Scientist: One aspartate on the target has much of the binder's CDR3 loop gathered around it. The target is the leucine rich repeat variant protein from Bifidobacterium adolescentis: MDWFTQVEALRRGGMPLADAVYSKERLVRAEAARHPDLTPRQERVLSRDPEPLVRALIAMRPGLDPDLADALSYDPDAHVLRAVAARLDLTDGQRARLARSEDAVVQSLIGRADAAAWLDGLPFAPEPAEGRKGLFR

The binder is a nanobody, numbered sequentially along its chain, and it starts as: QVQLAESGGGLVQPGGSLRLSCSASGGFSSFIVAGWYRQAPGKQRELVASIVLDGDGETNYADSVKGRFTISRDNVEKRVYLEMNNLKPEDTAVYYCNAERLLREYWGQGTQVTVSS

Backbone model:
């Protein structure tokens, strides 16, 4: 079953959100991560998702459980760290940790009022731009 | 502000072909997925085709267009295309480009495709 059919069903209310959270398709789980009705338990599940896209989307959720936001500030993936750095509710410890990131974009997002808009315009691919270019390795 | 712009629509006879193009200001490098939707008068907007941009380029098609339409992207990530072959009167609609970034979804203004004798 393709991811597109599942995402369309989820958007129409024809697919239970719990099924989307556990879908084999990363883009379905990503759609679940954006969903307004996600429960705190489901946020926790998706915060540990193997795909950085899904974890980054969780990191950008308003009102995310502070323990999850803190855990994600240790994420090994730069795109997830960028998503955490774009939050406007970082603790001093989180700011200090993110300021030491090897990823210069993470550092530059900290404290910006427009960080989410800036983040949304950045390539979402493994460095150096491995997303679509990764197909040529 | 991201803007999506469609081109390539027009009037064509049944059995004919058209190629739609969508451009994004700044290109498509920041987008996760792109697609084409269509809306005929009095009907709901429906997906025609989609392509994954941040991965392996997986494509998906509505059953009504499989084998006739092809979604693709150019090598420099400036445009997304819909090649439409063997067009039928039921393909008559306004076609919209759609693309999703990490947080936001964007739509074009639409381009008219009319398939008529």
């Amino acid at each position: 079953m393709d991811w597109f059919t599942q995402v369309e069903a989820l958007r129409r209310g024809g697919m239970p959100l719990a099924d989307a959270v556990y879908s084999k398709e990363r883009l379905v789980r990503a759609e679940a991560a954006r969903h307004p009705d996600l429960t705190p338990r489901q946020e926790r599940v998706l915060s540990r998702d193997p795909e950085p896209l899904v974890r980054a989307l969780i990191a950008m959720r308003p009102g995310l459980d502070p323990d999850l936001a803190d855990a994600l500030s240790y994420d090994p993936d730069a795109h997830v760290l960028r998503a955490v750095a774009a939050r406007l509710d970082l603790t001093d410890g989180q700011r200090a940790r993110l300021a030491r990131s090897e990823d210069a974009v993470v550092q530059s997002l900290i404290g910006r009022a427009d960080a989410a808009a800036w983040l949304d315009g950045l390539p979402f691919a493994p460095e150096p731009a491995e997303g679509r270019k990764g197909l040529f390795r | 502000q991201v803007q999506l712009a469609e081109s390539g629509g027009g009037l064509v006879q049944p059995g004919g072909s058209l190629r739609l193009s969508c451009s994004a200001s700044g290109g498509f490098s920041s987008f996760i997925v792109a697609g084409w939707y269509r809306q005929a008068p009095g009907k709901q907007r429906e997906l025609v085709a989609s392509i994954v941009l941040d991965g392996d380029g997986e494509t998906n098609y509505a059953d009504s267009v499989k084998g006739r339409f092809t979604i693709s992207r150019d090598n420099v990530e400036k445009r997304v295309y819909l090649e439409m072959n063997n067009l039928k009167p039921e393909d008559t609609a306004v076609y919209y480009c759609n693309a999703e970034r990490l947080l936001r979804e964007y739509w074009g203004q639409g381009t008219q495709v009319t398939v008529s004798s």

Colleague: That aspartate is D120. The structures and binding outcomes here are all computed, and none is measured.

Scientist: What verdict would you give G to R at position 55 with E to K at position 58?

Colleague: Favourable; predicted binding goes up. In CDR2, G55 only grazes the target's R26, whereas R55 lies against it and forms a salt bridge with the target's E51. That bridge may outweigh the repulsion between the arginines. Position 58 loses a faint contact with the target's W3. Both substitutions carry forward, though their contributions can't be separated.

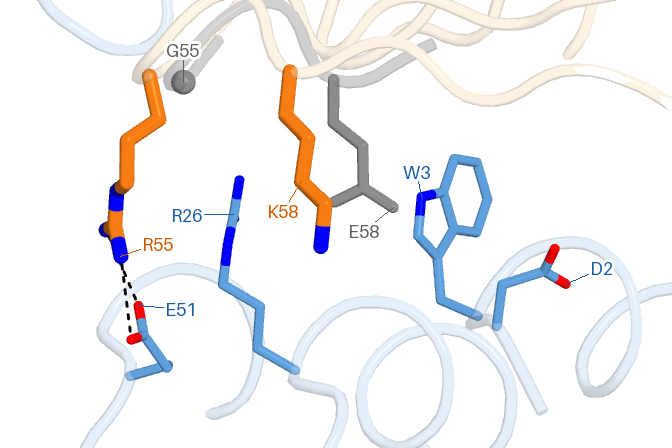
G to R at 55 and E to K at 58 near the target's W3, R26 and E51, with old side chains gray, new ones orange and target residues blue. Only one of the repeated predictions is pictured each time, with dashes for its possible hydrogen bonds; the text goes by what most predictions agree on, which may be fewer bonds.

Scientist: Would S to R at position 30 with E to D at position 100 bind more weakly than the best design so far, or more strongly?

Colleague: Far more weakly, the prediction says. R30 in CDR1 adds a hydrogen bond to the backbone of the target's G121 and reaches L122 and P123. D100 in CDR3 keeps the salt bridge to the target's R11. These contacts don't explain the drop.

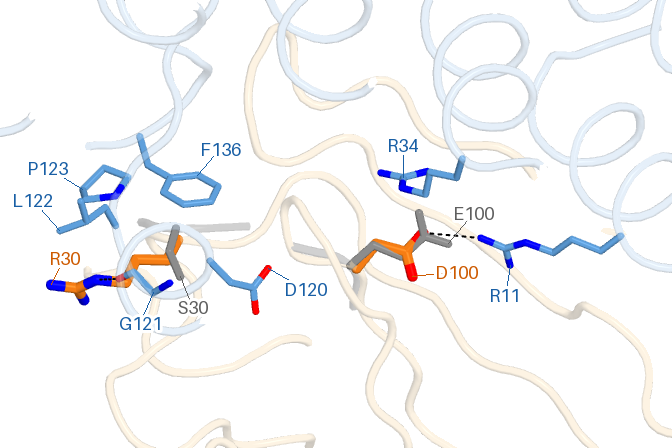
S to R at 30 and E to D at 100, with the target's R11 and D120 to P123.

Scientist: Weaker or stronger: S to D at position 30, D to S at 54 and R to K at 101?

Colleague: Much weaker in the model, which can't place the binder reliably. Serine cannot reproduce D54's salt bridge to the target's R26, but any of the substitutions could be responsible.

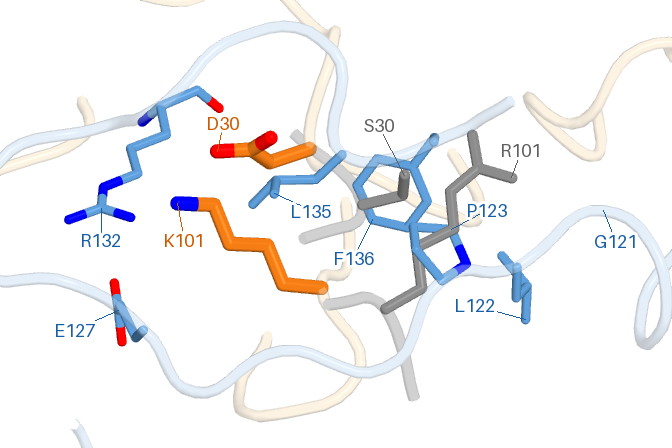
S to D at 30 and R to K at 101, with the target's G121, L122 and P123.

Scientist: Is binding impaired by S to M at position 30 with R to K at 101?

Colleague: Yes, heavily impaired, as computed. M30 only brushes the target's G121 to P123. K101 still rests against the target's D120, but the binder's L102 loses its backbone hydrogen bond there, and L103 loses side-chain contact with A116 and D120. CDR3 seems to sit less snugly.

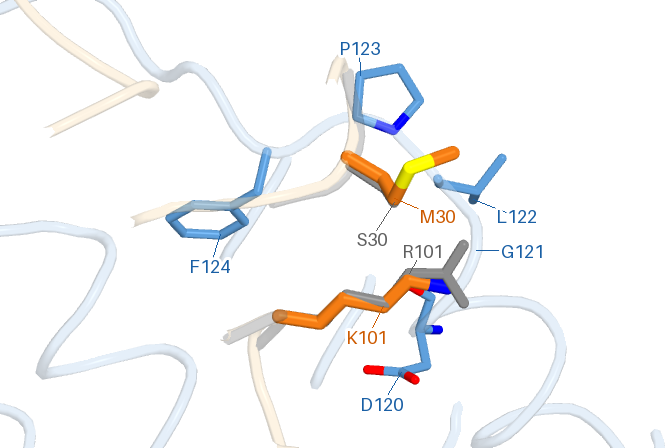
S to M at 30 and R to K at 101, beside the target's D120 to F124.

Scientist: With L to V at position 102, does the binder become less sticky?

Colleague: Yes, it is predicted to be less sticky. This CDR3 leucine nestles against the target's L57, L119 and F124. Valine keeps the backbone hydrogen bonds but trades L119 for L53 and M60, while neighbouring L103 leaves the target's A116. The shorter side chain probably fits this hydrophobic patch less well.

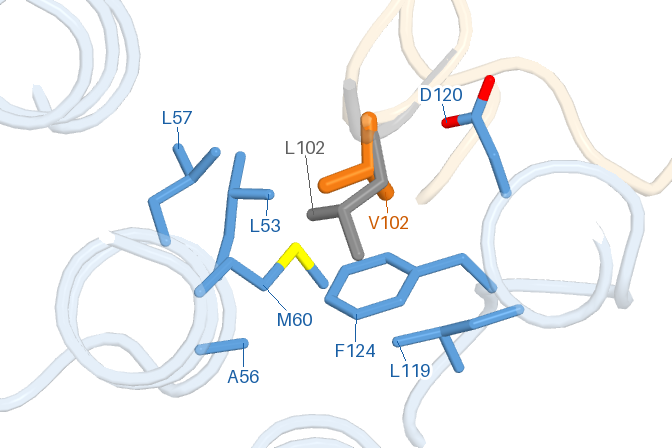
L to V at 102 among the target's L53, L57, M60, L119 and F124.

Scientist: What is your verdict on D to N at position 54 with Y to R at 106?

Colleague: Unfavourable; modelled binding goes down. Neutral N54 exchanges the salt bridge with the target's R26 for a hydrogen bond to F124's backbone. R106 loses the tyrosine's light touch on the target's D120, and the binder's E105 loses a salt bridge to R11. The lost charge pairs are plausible causes.

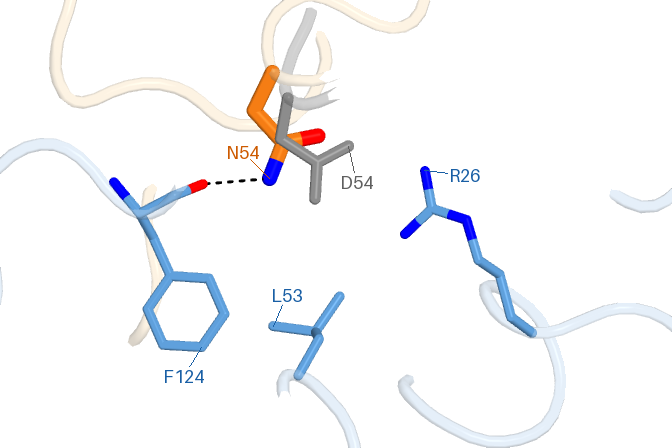
D to N at 54, with the target's R26, L53 and F124.

Scientist: Would a variant with R to H at position 55, L to Y at 103 and R to K at 104 bind more weakly or more strongly?

Colleague: Much more weakly, by prediction. H55 stays against the target's R26 but gives up the bridge to E51. Y103 keeps the target's M60 and D120 but loses A116. K104 gains a backbone hydrogen bond to D120, which apparently doesn't compensate.

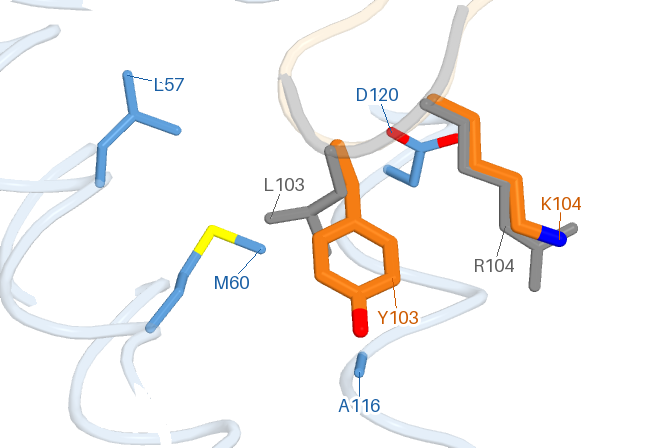
L to Y at 103 and R to K at 104, with the target's M60, A116 and D120.

Scientist: Weaker or stronger: the binder with V to L at position 33?

Colleague: Weaker, as modelled. Both side chains touch the target's W3 from CDR1, but the binder's L102 loses its backbone hydrogen bond to the target's R34. The extra bulk may nudge CDR3 out of place.

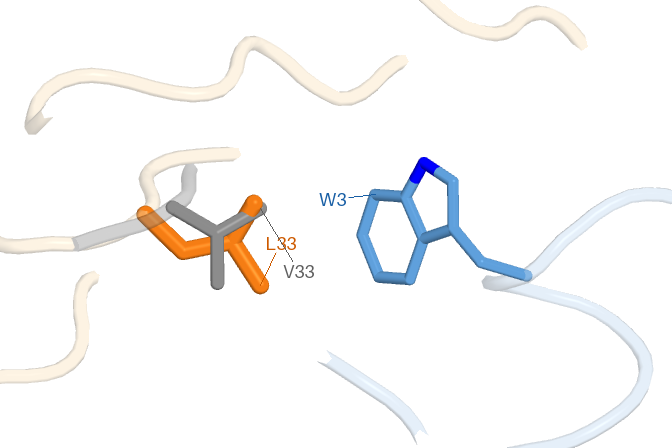
V to L at 33 beside the target's W3.

Scientist: Is binding impaired by I to L at position 32, L to V at 103 and R to M at 104?

Colleague: Yes, severely in the prediction, and no dependable arrangement emerges. The original residues touch the target's L53, F124, M60, A116 and D120. Even conservative hydrophobic swaps change shape, but which substitution matters is unclear.

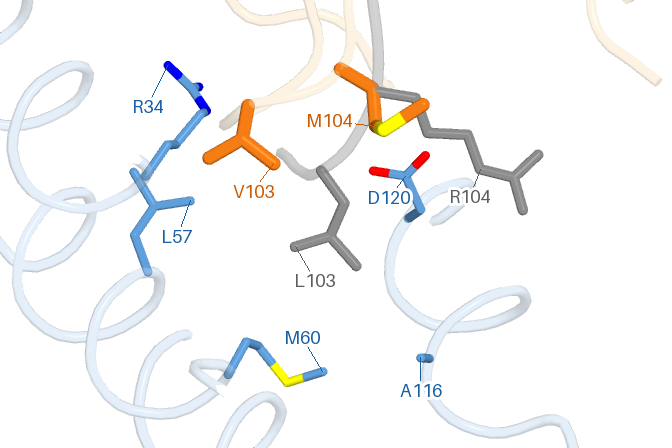
L to V at 103 and R to M at 104, laid onto the earlier design's pose near the target's M60, A116 and D120.

Scientist: Does V to W at position 52, with L to Y at 103 and Y to R at 106, make the binder less sticky?

Colleague: Yes, far less sticky as computed, and its placement is uncertain. V52 only skims the target's W3, R26 and L27, yet tryptophan may be too big there. The other substitutions each appear in earlier losing variants, so the blame may be shared.

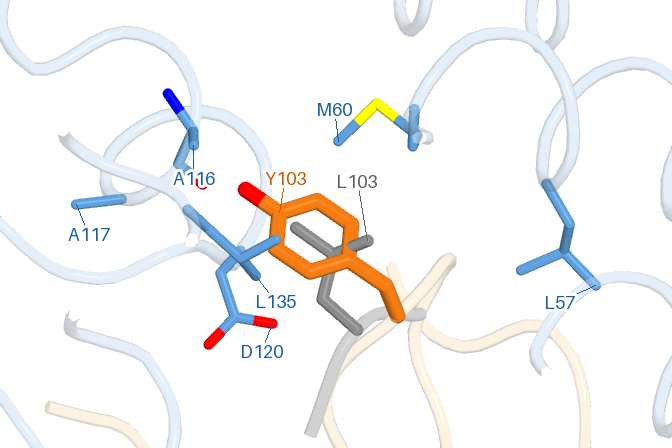
L to Y at 103, with the target's M60, A116 and D120.

Scientist: What verdict would you give I to Y at position 32, E to D at 100 and E to R at 105?

Colleague: Favourable; computed binding rises. Y32 keeps isoleucine's contacts with the target's L53 and F124, adds L27 and hydrogen-bonds to R34. That suits a ring with a polar tip. D100 retains the bridge to the target's R11, while R105 switches its salt bridge from R11 to E31, despite nearby positive charges. No single substitution can claim the gain, and all carry into the best design so far.

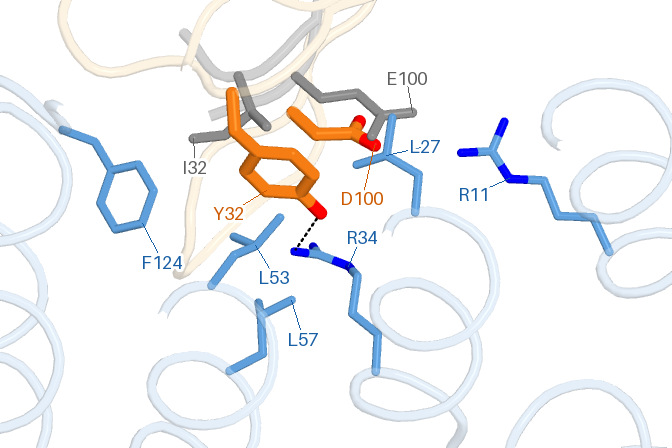
I to Y at 32 and E to D at 100, with the target's R11, L27, R34, L53 and F124.

Scientist: Would D to P at position 54 weaken binding or strengthen it?

Colleague: Weaken it, the model suggests. Proline touches the target's A125 but gives up the R26 salt bridge and the F124 contact. The binder's R101 also loses its bridge to D120. The negative charge at 54 seems to matter.

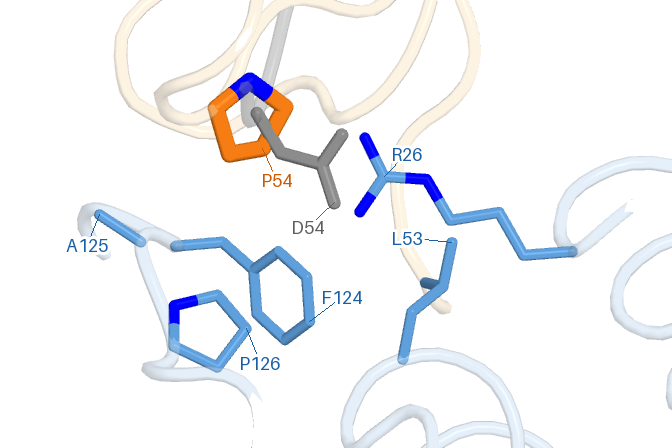
D to P at 54, with the target's R26, F124 and A125.

Scientist: Weaker or stronger: D to W at position 54?

Colleague: Predicted to be far weaker. Tryptophan lies against the target's L53 and F124, but the R26 bridge again disappears, as do the binder's R101 salt bridge and Y106 hydrogen bond to D120. Hydrophobic bulk appears a poor replacement for the charge pair.

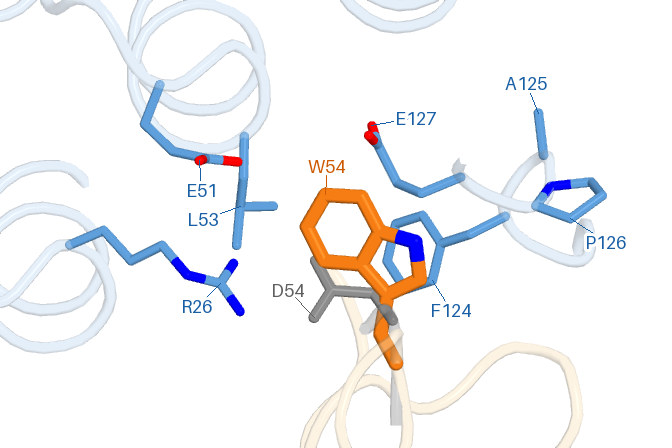
D to W at 54, with the target's R26, L53 and F124.

Scientist: Is binding impaired by S to A at position 30, Y to H at 32 and R to I at 55?

Colleague: Yes, greatly, according to the model. A30 still touches the target's G121, but H32 loses L27 and the hydrogen bond to R34, and I55 cannot pair with E51. The binder's S29 also loses its backbone bond to F124. These losses probably add up.

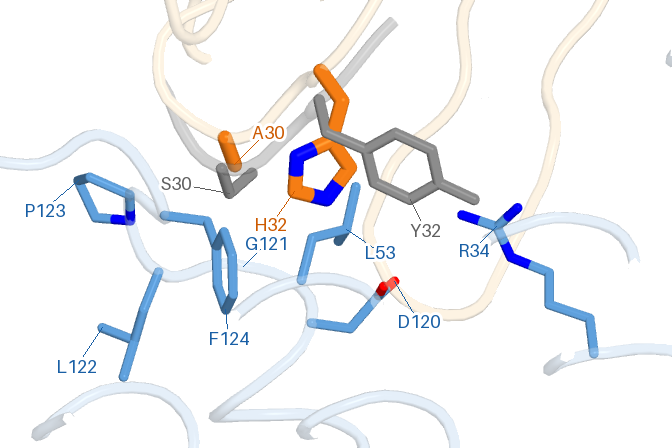
Y to H at 32 and S to A at 30, with the target's R34, L53, G121 and F124.

Scientist: With R to G at position 101, L to M at 103 and R to E at 105, does the binder become less sticky?

Colleague: Yes, much less in the prediction, with no trustworthy binding position. Glycine has no side chain to offer the target's D120, methionine reshapes the contact with M60, and E105 could repel the target's E31. Their separate effects are unknown.

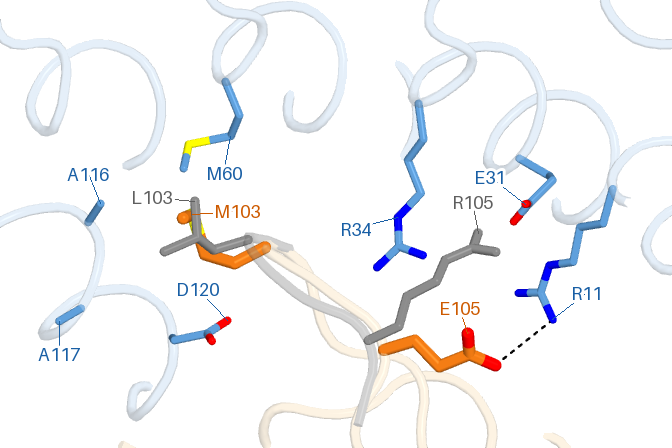
L to M at 103 and R to E at 105, with the target's E31, M60, A116 and D120.

Scientist: What is your verdict on R to S at position 101?

Colleague: Favourable; predicted binding goes up, and the substitution stays. Serine gives up the salt bridge but hydrogen-bonds to the target's D120 and keeps the backbone bond to R34. The binder's S30 gains a bond to D120's backbone and Y32 reaches L57, although L102 loses its backbone bonds. A small polar side chain may let the loops settle better.

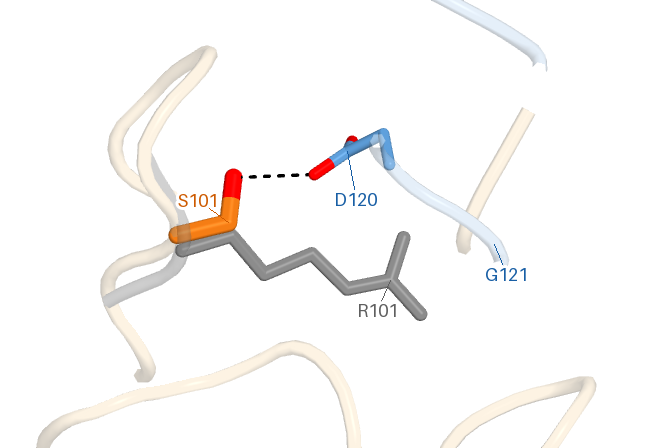
R to S at 101, beside the target's D120 and G121.

Scientist: Which design is best overall?

Colleague: That one, with Y32, R55, K58, D100, S101 and R105. It is predicted to bind far better than the starting design, with a confidently modelled interface: QVQLAESGGGLVQPGGSLRLSCSASGGFSSFYVAGWYRQAPGKQRELVASIVLDRDGKTNYADSVKGRFTISRDNVEKRVYLEMNNLKPEDTAVYYCNADSLLRRYWGQGTQVTVSS

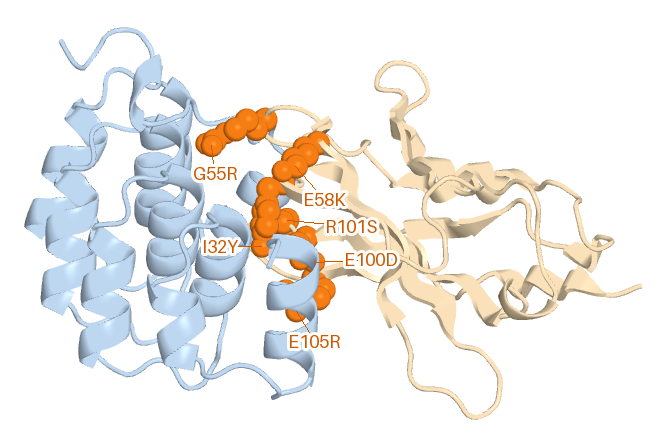
The final complex, with the target pale blue, the binder pale orange and side chains that differ from the start as orange spheres.

Scientist: So what does this target want from a binder?

Colleague: The predictions favour a hydrophobic centre bordered by matched charges. The binder's Y32, L102 and L103 cover the target's L53, L57, M60 and F124, while V33 and framework L47 and N60 meet W3 and F4. Around them, D54 pairs with the target's R26, R55 with E51, D100 with R11 and R105 with E31. Small, polar S101 bonds to D120, as does Y106.

Single substitutions argue against shortening L102, enlarging V33, or putting proline or tryptophan at 54. Replacing S30, L103 or R55 also accompanies large predicted losses, but only in combinations, so those warnings are less certain.